# Fitting a nanobody to a STAS/SEC14 domain

The surface covered by this nanobody was a largely helical, acidic patch on a STAS/SEC14 domain-containing protein from Archangiaceae. All structures and outcomes described here came from computational predictions assessed at the interface, and none was measured.

Target sequence: MEDALWPLLTVRFGAGLSGETFDAYLDWRTEWLQRCEPHVSIIDARAVPIRVAPYRQRYIDWLREHECALREWMIGSAYVLNSPEGHMLASLIRHGASLHTPFVVTPTLPDAARWAAEQFQERGLGEAARRVRAHYALPTS

Starting binder sequence: QLQLVESGGGLVQAGGSMRLSCAASRNIAFMYVGWHRQAPGKQRELVAKILYESTTYADSVKGRFTISRDNTKNTVYLQMNSLKVEDTAVYYCAAYRYSRGETYWGQGTQVTVSS

Backbone model:
């Protein structure tokens, strides 16, 4: 769970994801959301096994529970997924959570970071965009 | 079932340093743990929180206080430097699992900063 690039939040889930580590993620995400500040999230789930359906549903339930605050403060989310399961997750988020905040599914972390920097730039958060591009060694376009 | 025991409080002169400890009866590595304080006649306020390497501080203590943890001992620390009289309070340790609606409190330790 990385917040050193705030207003960018980044989490990278490993193959050892558990109920306890997922609860910690949701608690961390809730803390930052409660600060009431515009931000972007990157969720790298490439290492998460397909058979963790309970964590997907808990995530969808968390999105629904926080829908009003997310609409107000979350600029958007980028999910890093490089498998067919990524398209299934996007469908579940779009239809199951009724999430109206922009999100993208990307195959790599640099692609997600590029998208995040573009979101910051469009919202007048140029310094945040610059820091993200510098951290990920992205072109300045 | 989760018990939190604070220690390390006492009397210290302004400008001095003190370290508080919060010992947990069970593994707290996956929980937010925080220090709160309550001065006489005031509401309890957050001082600092930690989860893994993610830390949050109240503005009044930034740069002076440091929260840390030792998971091998199930213990969270608050290092307090450059103490001021206004830091005088009872300091409480708390552990949280927001996603499950769980909050656990210690009984508190008195910190008194004399001028």
């Amino acid at each position: 769970m990385e917040d050193a690039l705030w207003p960018l939040l980044t989490v990278r889930f490993g193959a050892g994801l558990s109920g306890e580590t997922f609860d910690a993620y949701l608690d961390w995400r809730t803390e930052w959301l409660q600060r009431c500040e515009p931000h972007v999230s990157i969720i790298d789930a490439r290492a998460v096994p397909i058979r963790v359906a309970p964590y997907r549903q808990r995530y969808i339930d968390w999105l629904r529970e926080h829908e009003c605050a997310l609409r107000e403060w979350m600029i958007g989310s980028a999910y890093v997924l490089n498998s067919p399961e990524g398209h299934m997750l996007a469908s579940l988020i779009r239809h199951g959570a009724s999430l109206h905040t922009p999100f993208v599914v990307t195959p790599t972390l640099p692609d997600a970071a590029r998208w995040a920097a573009e979101q910051f730039q469009e919202r007048g958060l140029g310094e945040a965009a610059r820091r993200v591009r510098a951290h990920y060694a992205l072109p300045t376009s | 079932q989760l018990q939190l025991v604070e220690s390390g409080g006492g009397l210290v002169q302004a400008g001095g340093s003190m370290r508080l400890s919060c010992a947990a009866s069970r593994n707290i590595a996956f929980m937010y743990v925080g220090w709160h304080r309550q001065a006489p006649g005031k509401q309890r306020e957050l001082v600092a929180k930690i989860l893994y390497e993610s830390t949050t501080y109240a503005d009044s203590v930034k740069g002076r206080f440091t929260i840390s943890r030792d998971n091998t001992k199930n213990t969270v620390y608050l290092q307090m430097n450059s103490l001021k009289v206004e830091d005088t309070a009872v300091y409480y340790c708390a552990a949280y699992r927001y996603s499950r609606g769980e909050t656990y409190w210690g009984q508190g330790t008195q910190v008194t900063v004399s001028s």

Numbering runs sequentially along each chain, without an antibody scheme. The target presented the carboxylates of Glu20, Asp23, Asp27 and Glu31 beside a nonpolar patch formed by Met1, Ala24 and Trp28. All three of the binder's recognition loops, CDR1 to CDR3, touched this surface. The starting design served as the first lead.

## 1. S99H

The binder's Ser99, in CDR3, rested against target Leu26 and hydrogen-bonded to Asp27 through both backbone and side chain. Due to S99H, the predicted interaction was severely undermined. The variant could not be placed reliably, suggesting that the larger histidine was hard to accommodate in this version of the loop.

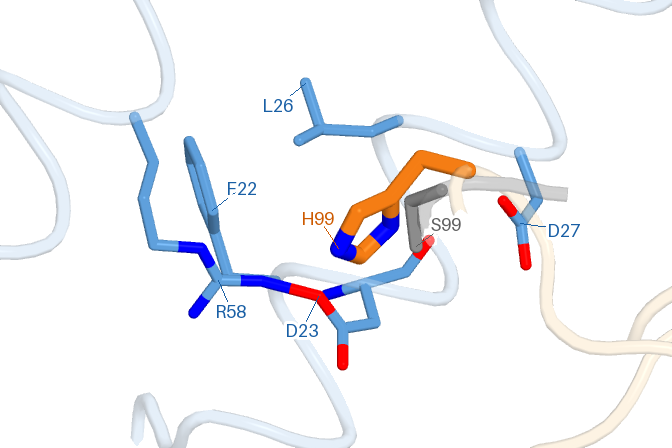
S99H overlaid on the earlier pose, with the old side chain gray, the new one orange and target residues, including Asp23, Leu26 and Asp27, blue. These views use one predicted model apiece and draw its polar contacts as dashes; the description keeps to bonds found in a majority of the models.

## 2. S99D

The same serine, bonded to target Asp27, next became aspartate. S99D in the binder greatly weakened predicted binding. No dependable pose emerged, plausibly because target Asp23 and Asp27 repelled the added negative charge.

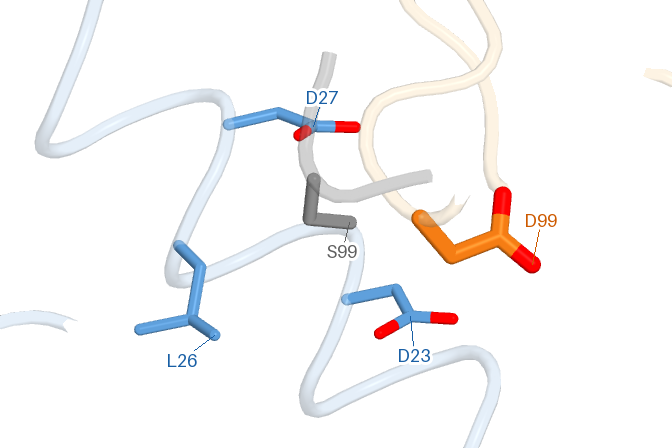
S99D overlaid on the earlier pose, beside target Asp23, Leu26 and Asp27.

## 3. L51M

Leu51, in the binder's CDR2, lay against target Met1, Ala24 and Trp28. The predicted binding verdict for L51M: worsened. The binder's placement became uncertain. Methionine is also nonpolar, so leucine's branched shape may have mattered.

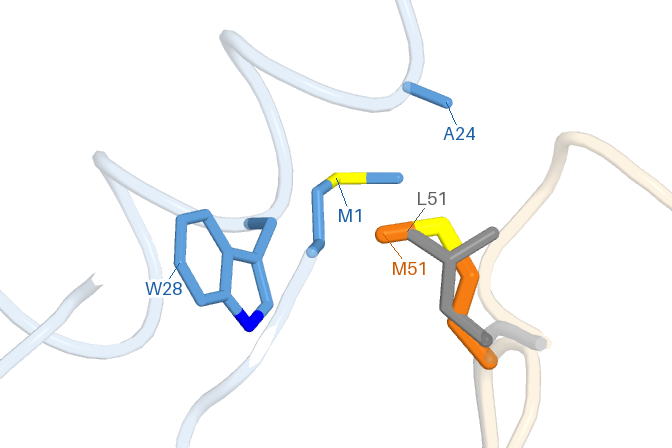
L51M beside target Met1, Ala24 and Trp28.

## 4. T56I

The binder's Thr56, in CDR2, had no consistent contact with the target. In the T56I variant, the binder's modelled hold was stronger. Ile56 leaned on target Glu31, probably covering the nonpolar stem that even a charged side chain offers. This variant became the current lead.

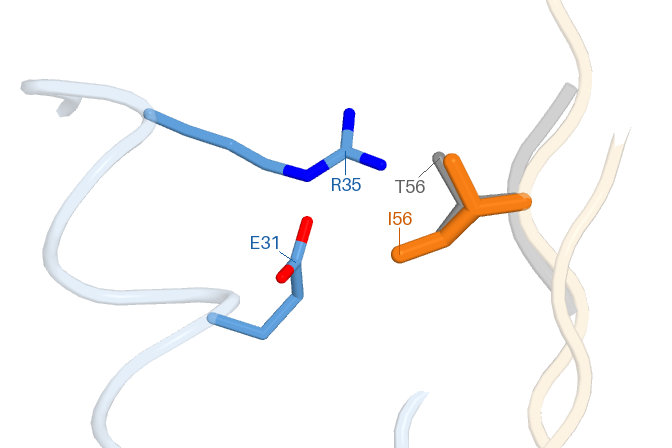
T56I near target Glu31 and Arg35.

## 5. S99H

With Ile56 in place, the binder's Ser99 still hydrogen-bonded to target Asp27. Due to S99H, the computed interaction was again badly undermined. No reliable pose was found, so the change in CDR2 had apparently done nothing to help histidine fit in CDR3.

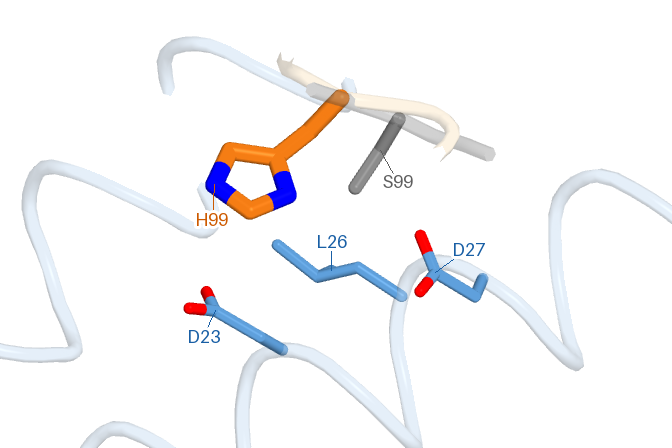
S99H superimposed on the earlier pose, near target Asp23, Leu26 and Asp27.

## 6. F30K

Phe30, in the binder's CDR1, touched target Glu20. F30K left predicted binding about as it was. Lys30 contacted target Glu20 and Thr21 and formed a salt bridge with Glu20, which perhaps only repaid the cost of drawing both charges away from water. The current lead kept Phe30.

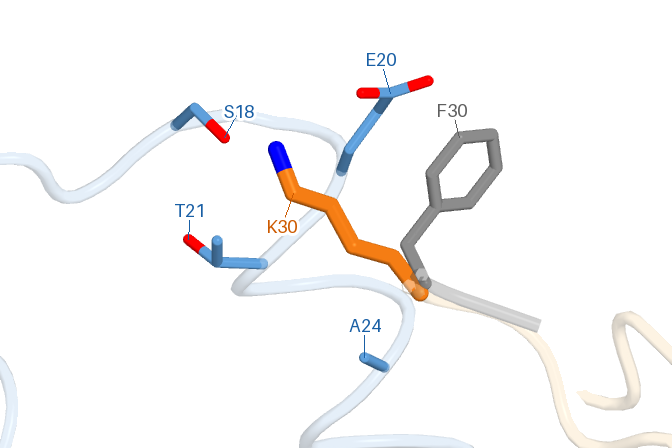
F30K beside target Glu20, Thr21 and Ala24.

## 7. Y32R/S54R/I56T

The binder's Tyr32, in CDR1, lay across target Asp27, Trp28 and Glu31. In CDR2, Ser54 hydrogen-bonded to target Asp3, and Ile56 touched target Glu31. The predicted verdict for Y32R/S54R/I56T: much worsened. The pose was unresolved, and no single mutation could be blamed. Adding positive charge near acidic residues was evidently no guarantee of a fit.

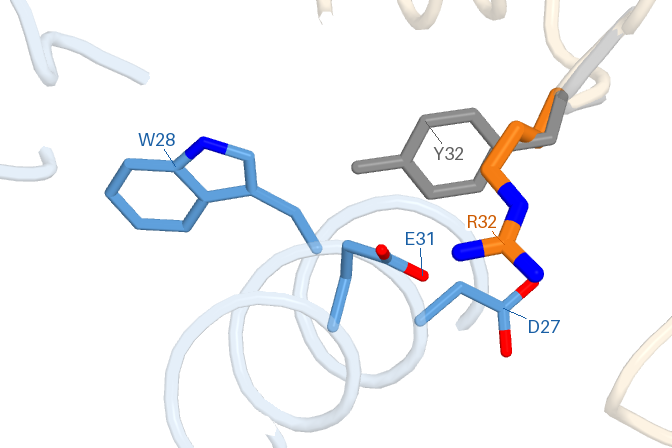
Y32R overlaid on the earlier pose, with target Asp27, Trp28 and Glu31.

## 8. L51Y

The binder's Leu51 still covered target Met1, Ala24 and Trp28. In the L51Y variant, the predicted hold was far weaker. The binder found no convincing position, possibly because a long ring with a polar tip did not fit the space leucine occupied.

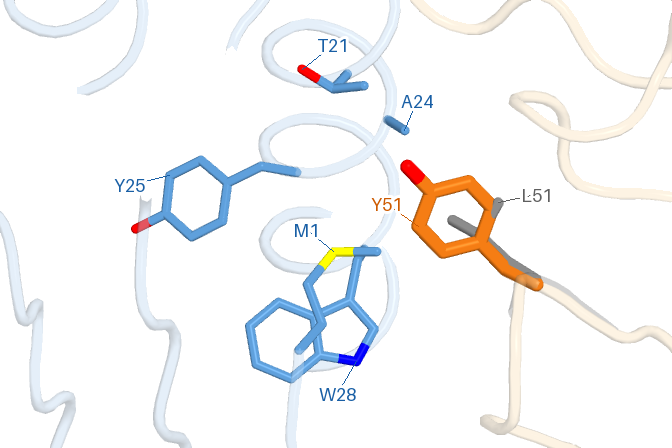
L51Y superimposed on the earlier pose, near target Met1, Ala24 and Trp28.

## 9. Y52L

Tyr52, in the binder's CDR2, rested on target Met1 and Ala24. Due to Y52L, the modelled interaction was reinforced. Leu52 kept only the Met1 contact, but binder Ile56 now reached target Trp32. A small resettling of the loop might explain the gain. The variant, carrying T56I/Y52L, became the current lead.

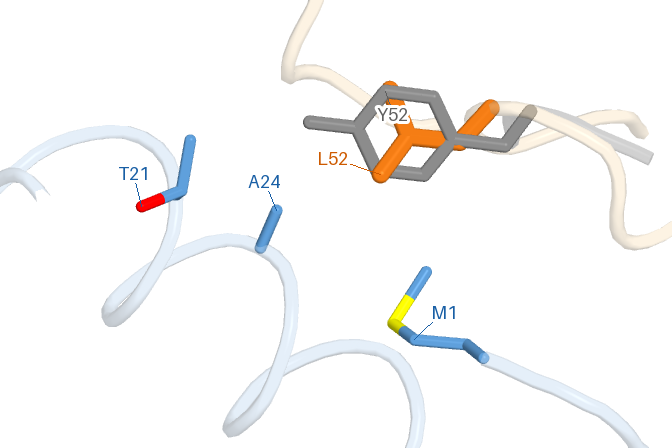
Y52L beside target Met1, Thr21 and Ala24.

## 10. Y98L

The binder's Tyr98, in CDR3, touched target Asp27, Thr30 and Glu31, hydrogen-bonding to Asp27 by its backbone and to Glu31 by its side chain. Y98L left computed binding essentially as it was. Leu98 preserved everything except the bond to Glu31, which therefore seemed dispensable. Nearby, binder Ser99 met target Leu26, and binder Arg100 approached the similarly charged target Arg58. The current lead retained Tyr98.

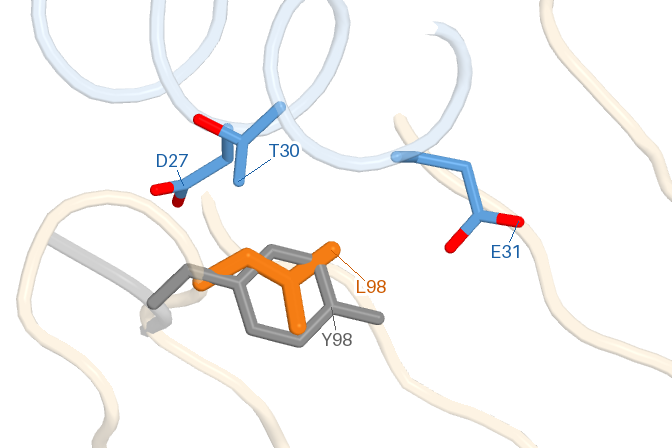
Y98L with target Asp27, Thr30 and Glu31.

## 11. Y32R/S54R/R100K

Binder Tyr32 spanned target Asp27, Trp28 and Glu31, binder Ser54 bonded to target Asp3, and Arg100 in CDR3 grazed target Asp23. The expected binding verdict for Y32R/S54R/R100K: sharply worsened. There was no trustworthy pose to interpret. The two arginines shared with trial 7 were the natural suspects, although neither was tested alone.

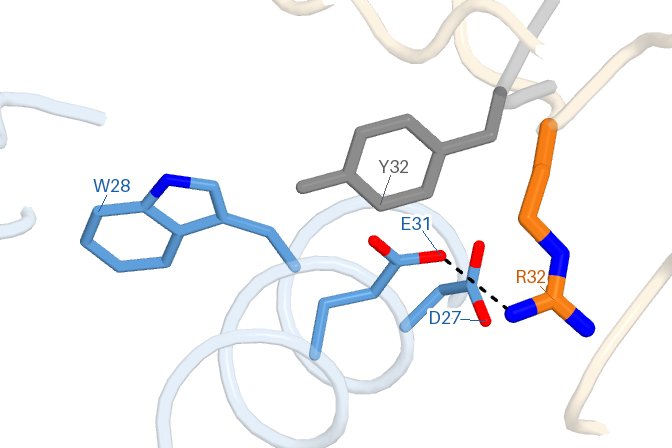
Y32R beside target Asp27, Trp28 and Glu31.

## 12. L52Y/Y98L/S99H

Binder Leu52 touched target Met1, while in CDR3 Tyr98 lay along target Asp27, Thr30 and Glu31, and Ser99 held target Asp27 through its backbone alone. In the L52Y/Y98L/S99H variant, the predicted hold was stronger, making it the current lead.

Tyr52 regained target Ala24, and Leu98 kept its predecessor's packing and backbone bond. His99 kept its backbone bond too, nestled against target Asp23 and Leu26, and hydrogen-bonded to both Asp23 and Asp27. Binder Arg97 added packing against target Asp27, though binder Arg100 neared target Arg58.

This design differed from the trial 5 variant only at position 98, so histidine's effect depended on its neighbor. Perhaps the smaller leucine let the loop settle where histidine could reach both carboxylates.

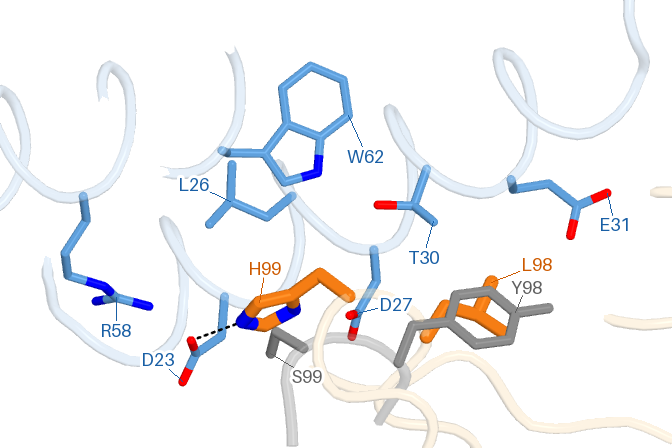
Y98L/S99H with target Asp23, Leu26, Asp27, Thr30 and Glu31.

## 13. Y32F/I56V/L98Y

The binder's Tyr32, Ile56 and Leu98 all met target Glu31, and between them covered Asp27, Trp28, Thr30 and Trp32. Due to Y32F/I56V/L98Y, the predicted interaction was heavily undermined. Phe32 kept tyrosine's contacts, but Val56 merely brushed target Glu31 and Arg35, and Tyr98 touched only target Asp27. Binder Arg97 lost its packing against target Asp23 and Asp27. The shorter valine or the Tyr98 and His99 pairing could have contributed, but their effects were not separated.

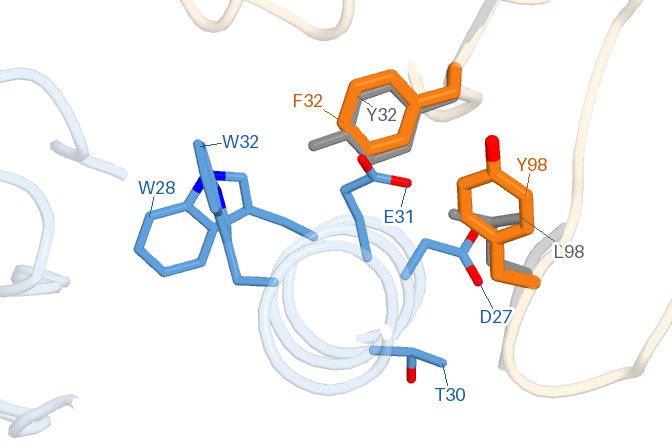
Y32F/L98Y with target Asp27, Trp28, Thr30, Glu31 and Trp32.

## 14. F30S

The binder's Phe30 lay against target Glu20 and Thr21. F30S left expected binding roughly as it was. Ser30 touched only Glu20, suggesting, as lysine had, that the ring contributed little. The current lead stayed in place.

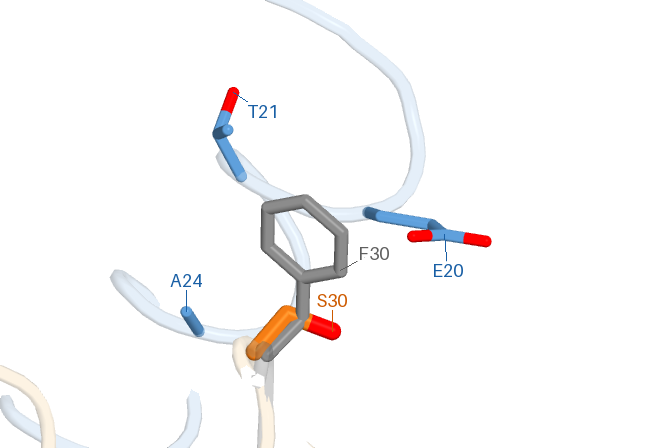
F30S near target Glu20, Thr21 and Ala24.

## 15. H99T

The binder's His99 bridged target Asp23 and Asp27 and touched Leu26. The computed binding verdict for H99T: worsened. Thr99 retained Leu26 and the bonds to Asp27 but lost Asp23, probably for lack of reach, and binder Arg97 lost its packing against both aspartates. Binder Glu53 gained a hydrogen bond to the backbone of target Met1, and binder Arg100 moved clear of target Arg58, apparently without making up the loss.

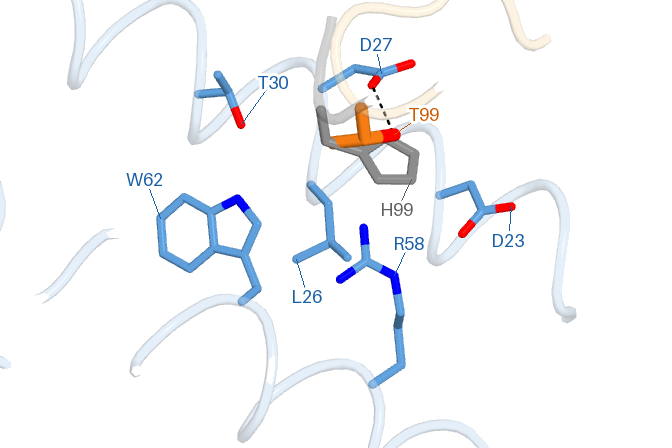
H99T beside target Asp23, Leu26, Asp27 and Arg58.

## 16. F30R/L51I/L98Y

Binder Phe30 touched target Glu20 and Thr21, binder Leu51 covered the nonpolar patch, and binder Leu98 met target Asp27, Thr30 and Glu31. In the F30R/L51I/L98Y variant, the modelled hold was much weaker. Without a reliable pose, contacts could not explain the result. Earlier trials cast suspicion on both replacing Leu51 and placing Tyr98 beside His99.

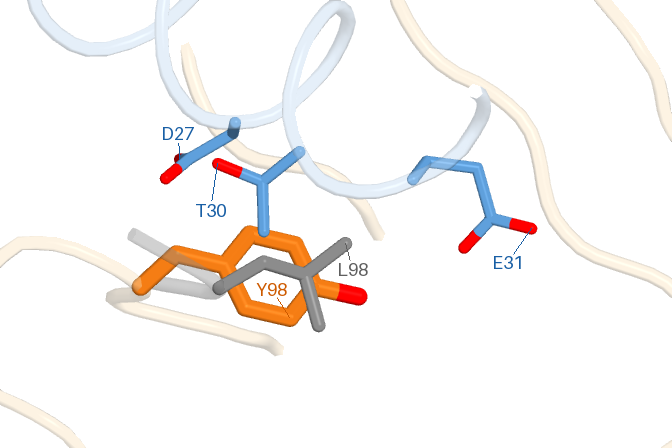
L98Y overlaid on the earlier pose, with target Asp27, Thr30 and Glu31.

## 17. S54D

The binder's Ser54 hydrogen-bonded to target Asp3. Due to S54D, the predicted interaction was greatly undermined. The binder could not be positioned with confidence, probably because a hydrogen-bond donor had become a negative charge facing another carboxylate.

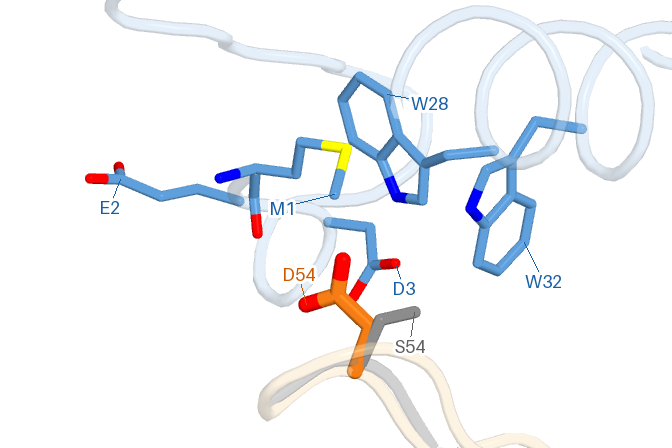
S54D superimposed on the earlier pose, near target Glu2, Asp3 and Trp28.

## What this target wants from a binder

The best design was that of trial 12, which carried T56I/Y98L/S99H relative to the start and had a far better predicted interaction, with a confidently modelled interface.

Final binder sequence: QLQLVESGGGLVQAGGSMRLSCAASRNIAFMYVGWHRQAPGKQRELVAKILYESTIYADSVKGRFTISRDNTKNTVYLQMNSLKVEDTAVYYCAAYRLHRGETYWGQGTQVTVSS

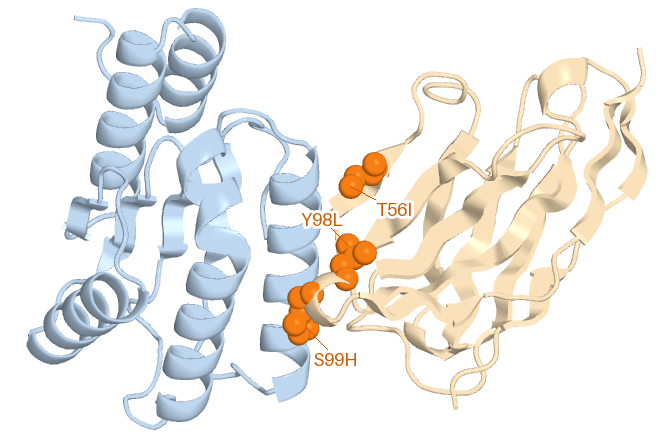
The final complex, with the target pale blue, the binder pale orange and side chains differing from the start shown as orange spheres.

The predictions favored a CDR3 that met target Asp23 and Asp27 with positive charges and hydrogen-bond donors. Arg97 and Arg100 supplied salt bridges, although neither was varied alone, and His99 reached both aspartates. Histidine was favored only with leucine at binder position 98: every variant pairing it with tyrosine fared far worse.

Over the target's nonpolar patch, the models preferred leucine at binder position 51 to methionine or tyrosine, while position 52 accepted leucine or tyrosine, depending on the design. They also favored nonpolar Ile56 against target Glu31 and Trp32. The best design retained aromatic Tyr32 across the target helix, Lys49 paired with target Glu31, and small, polar Ser54 beside target Asp3. Binder position 30 tolerated lysine or serine.

The predictions argued against aspartate at binder positions 54 and 99, where it would face target carboxylates, and against the combinations placing arginine at both 32 and 54. Even on this acidic surface, they favored side chains that fitted the local shape and suited their neighbors over simply adding positive charge.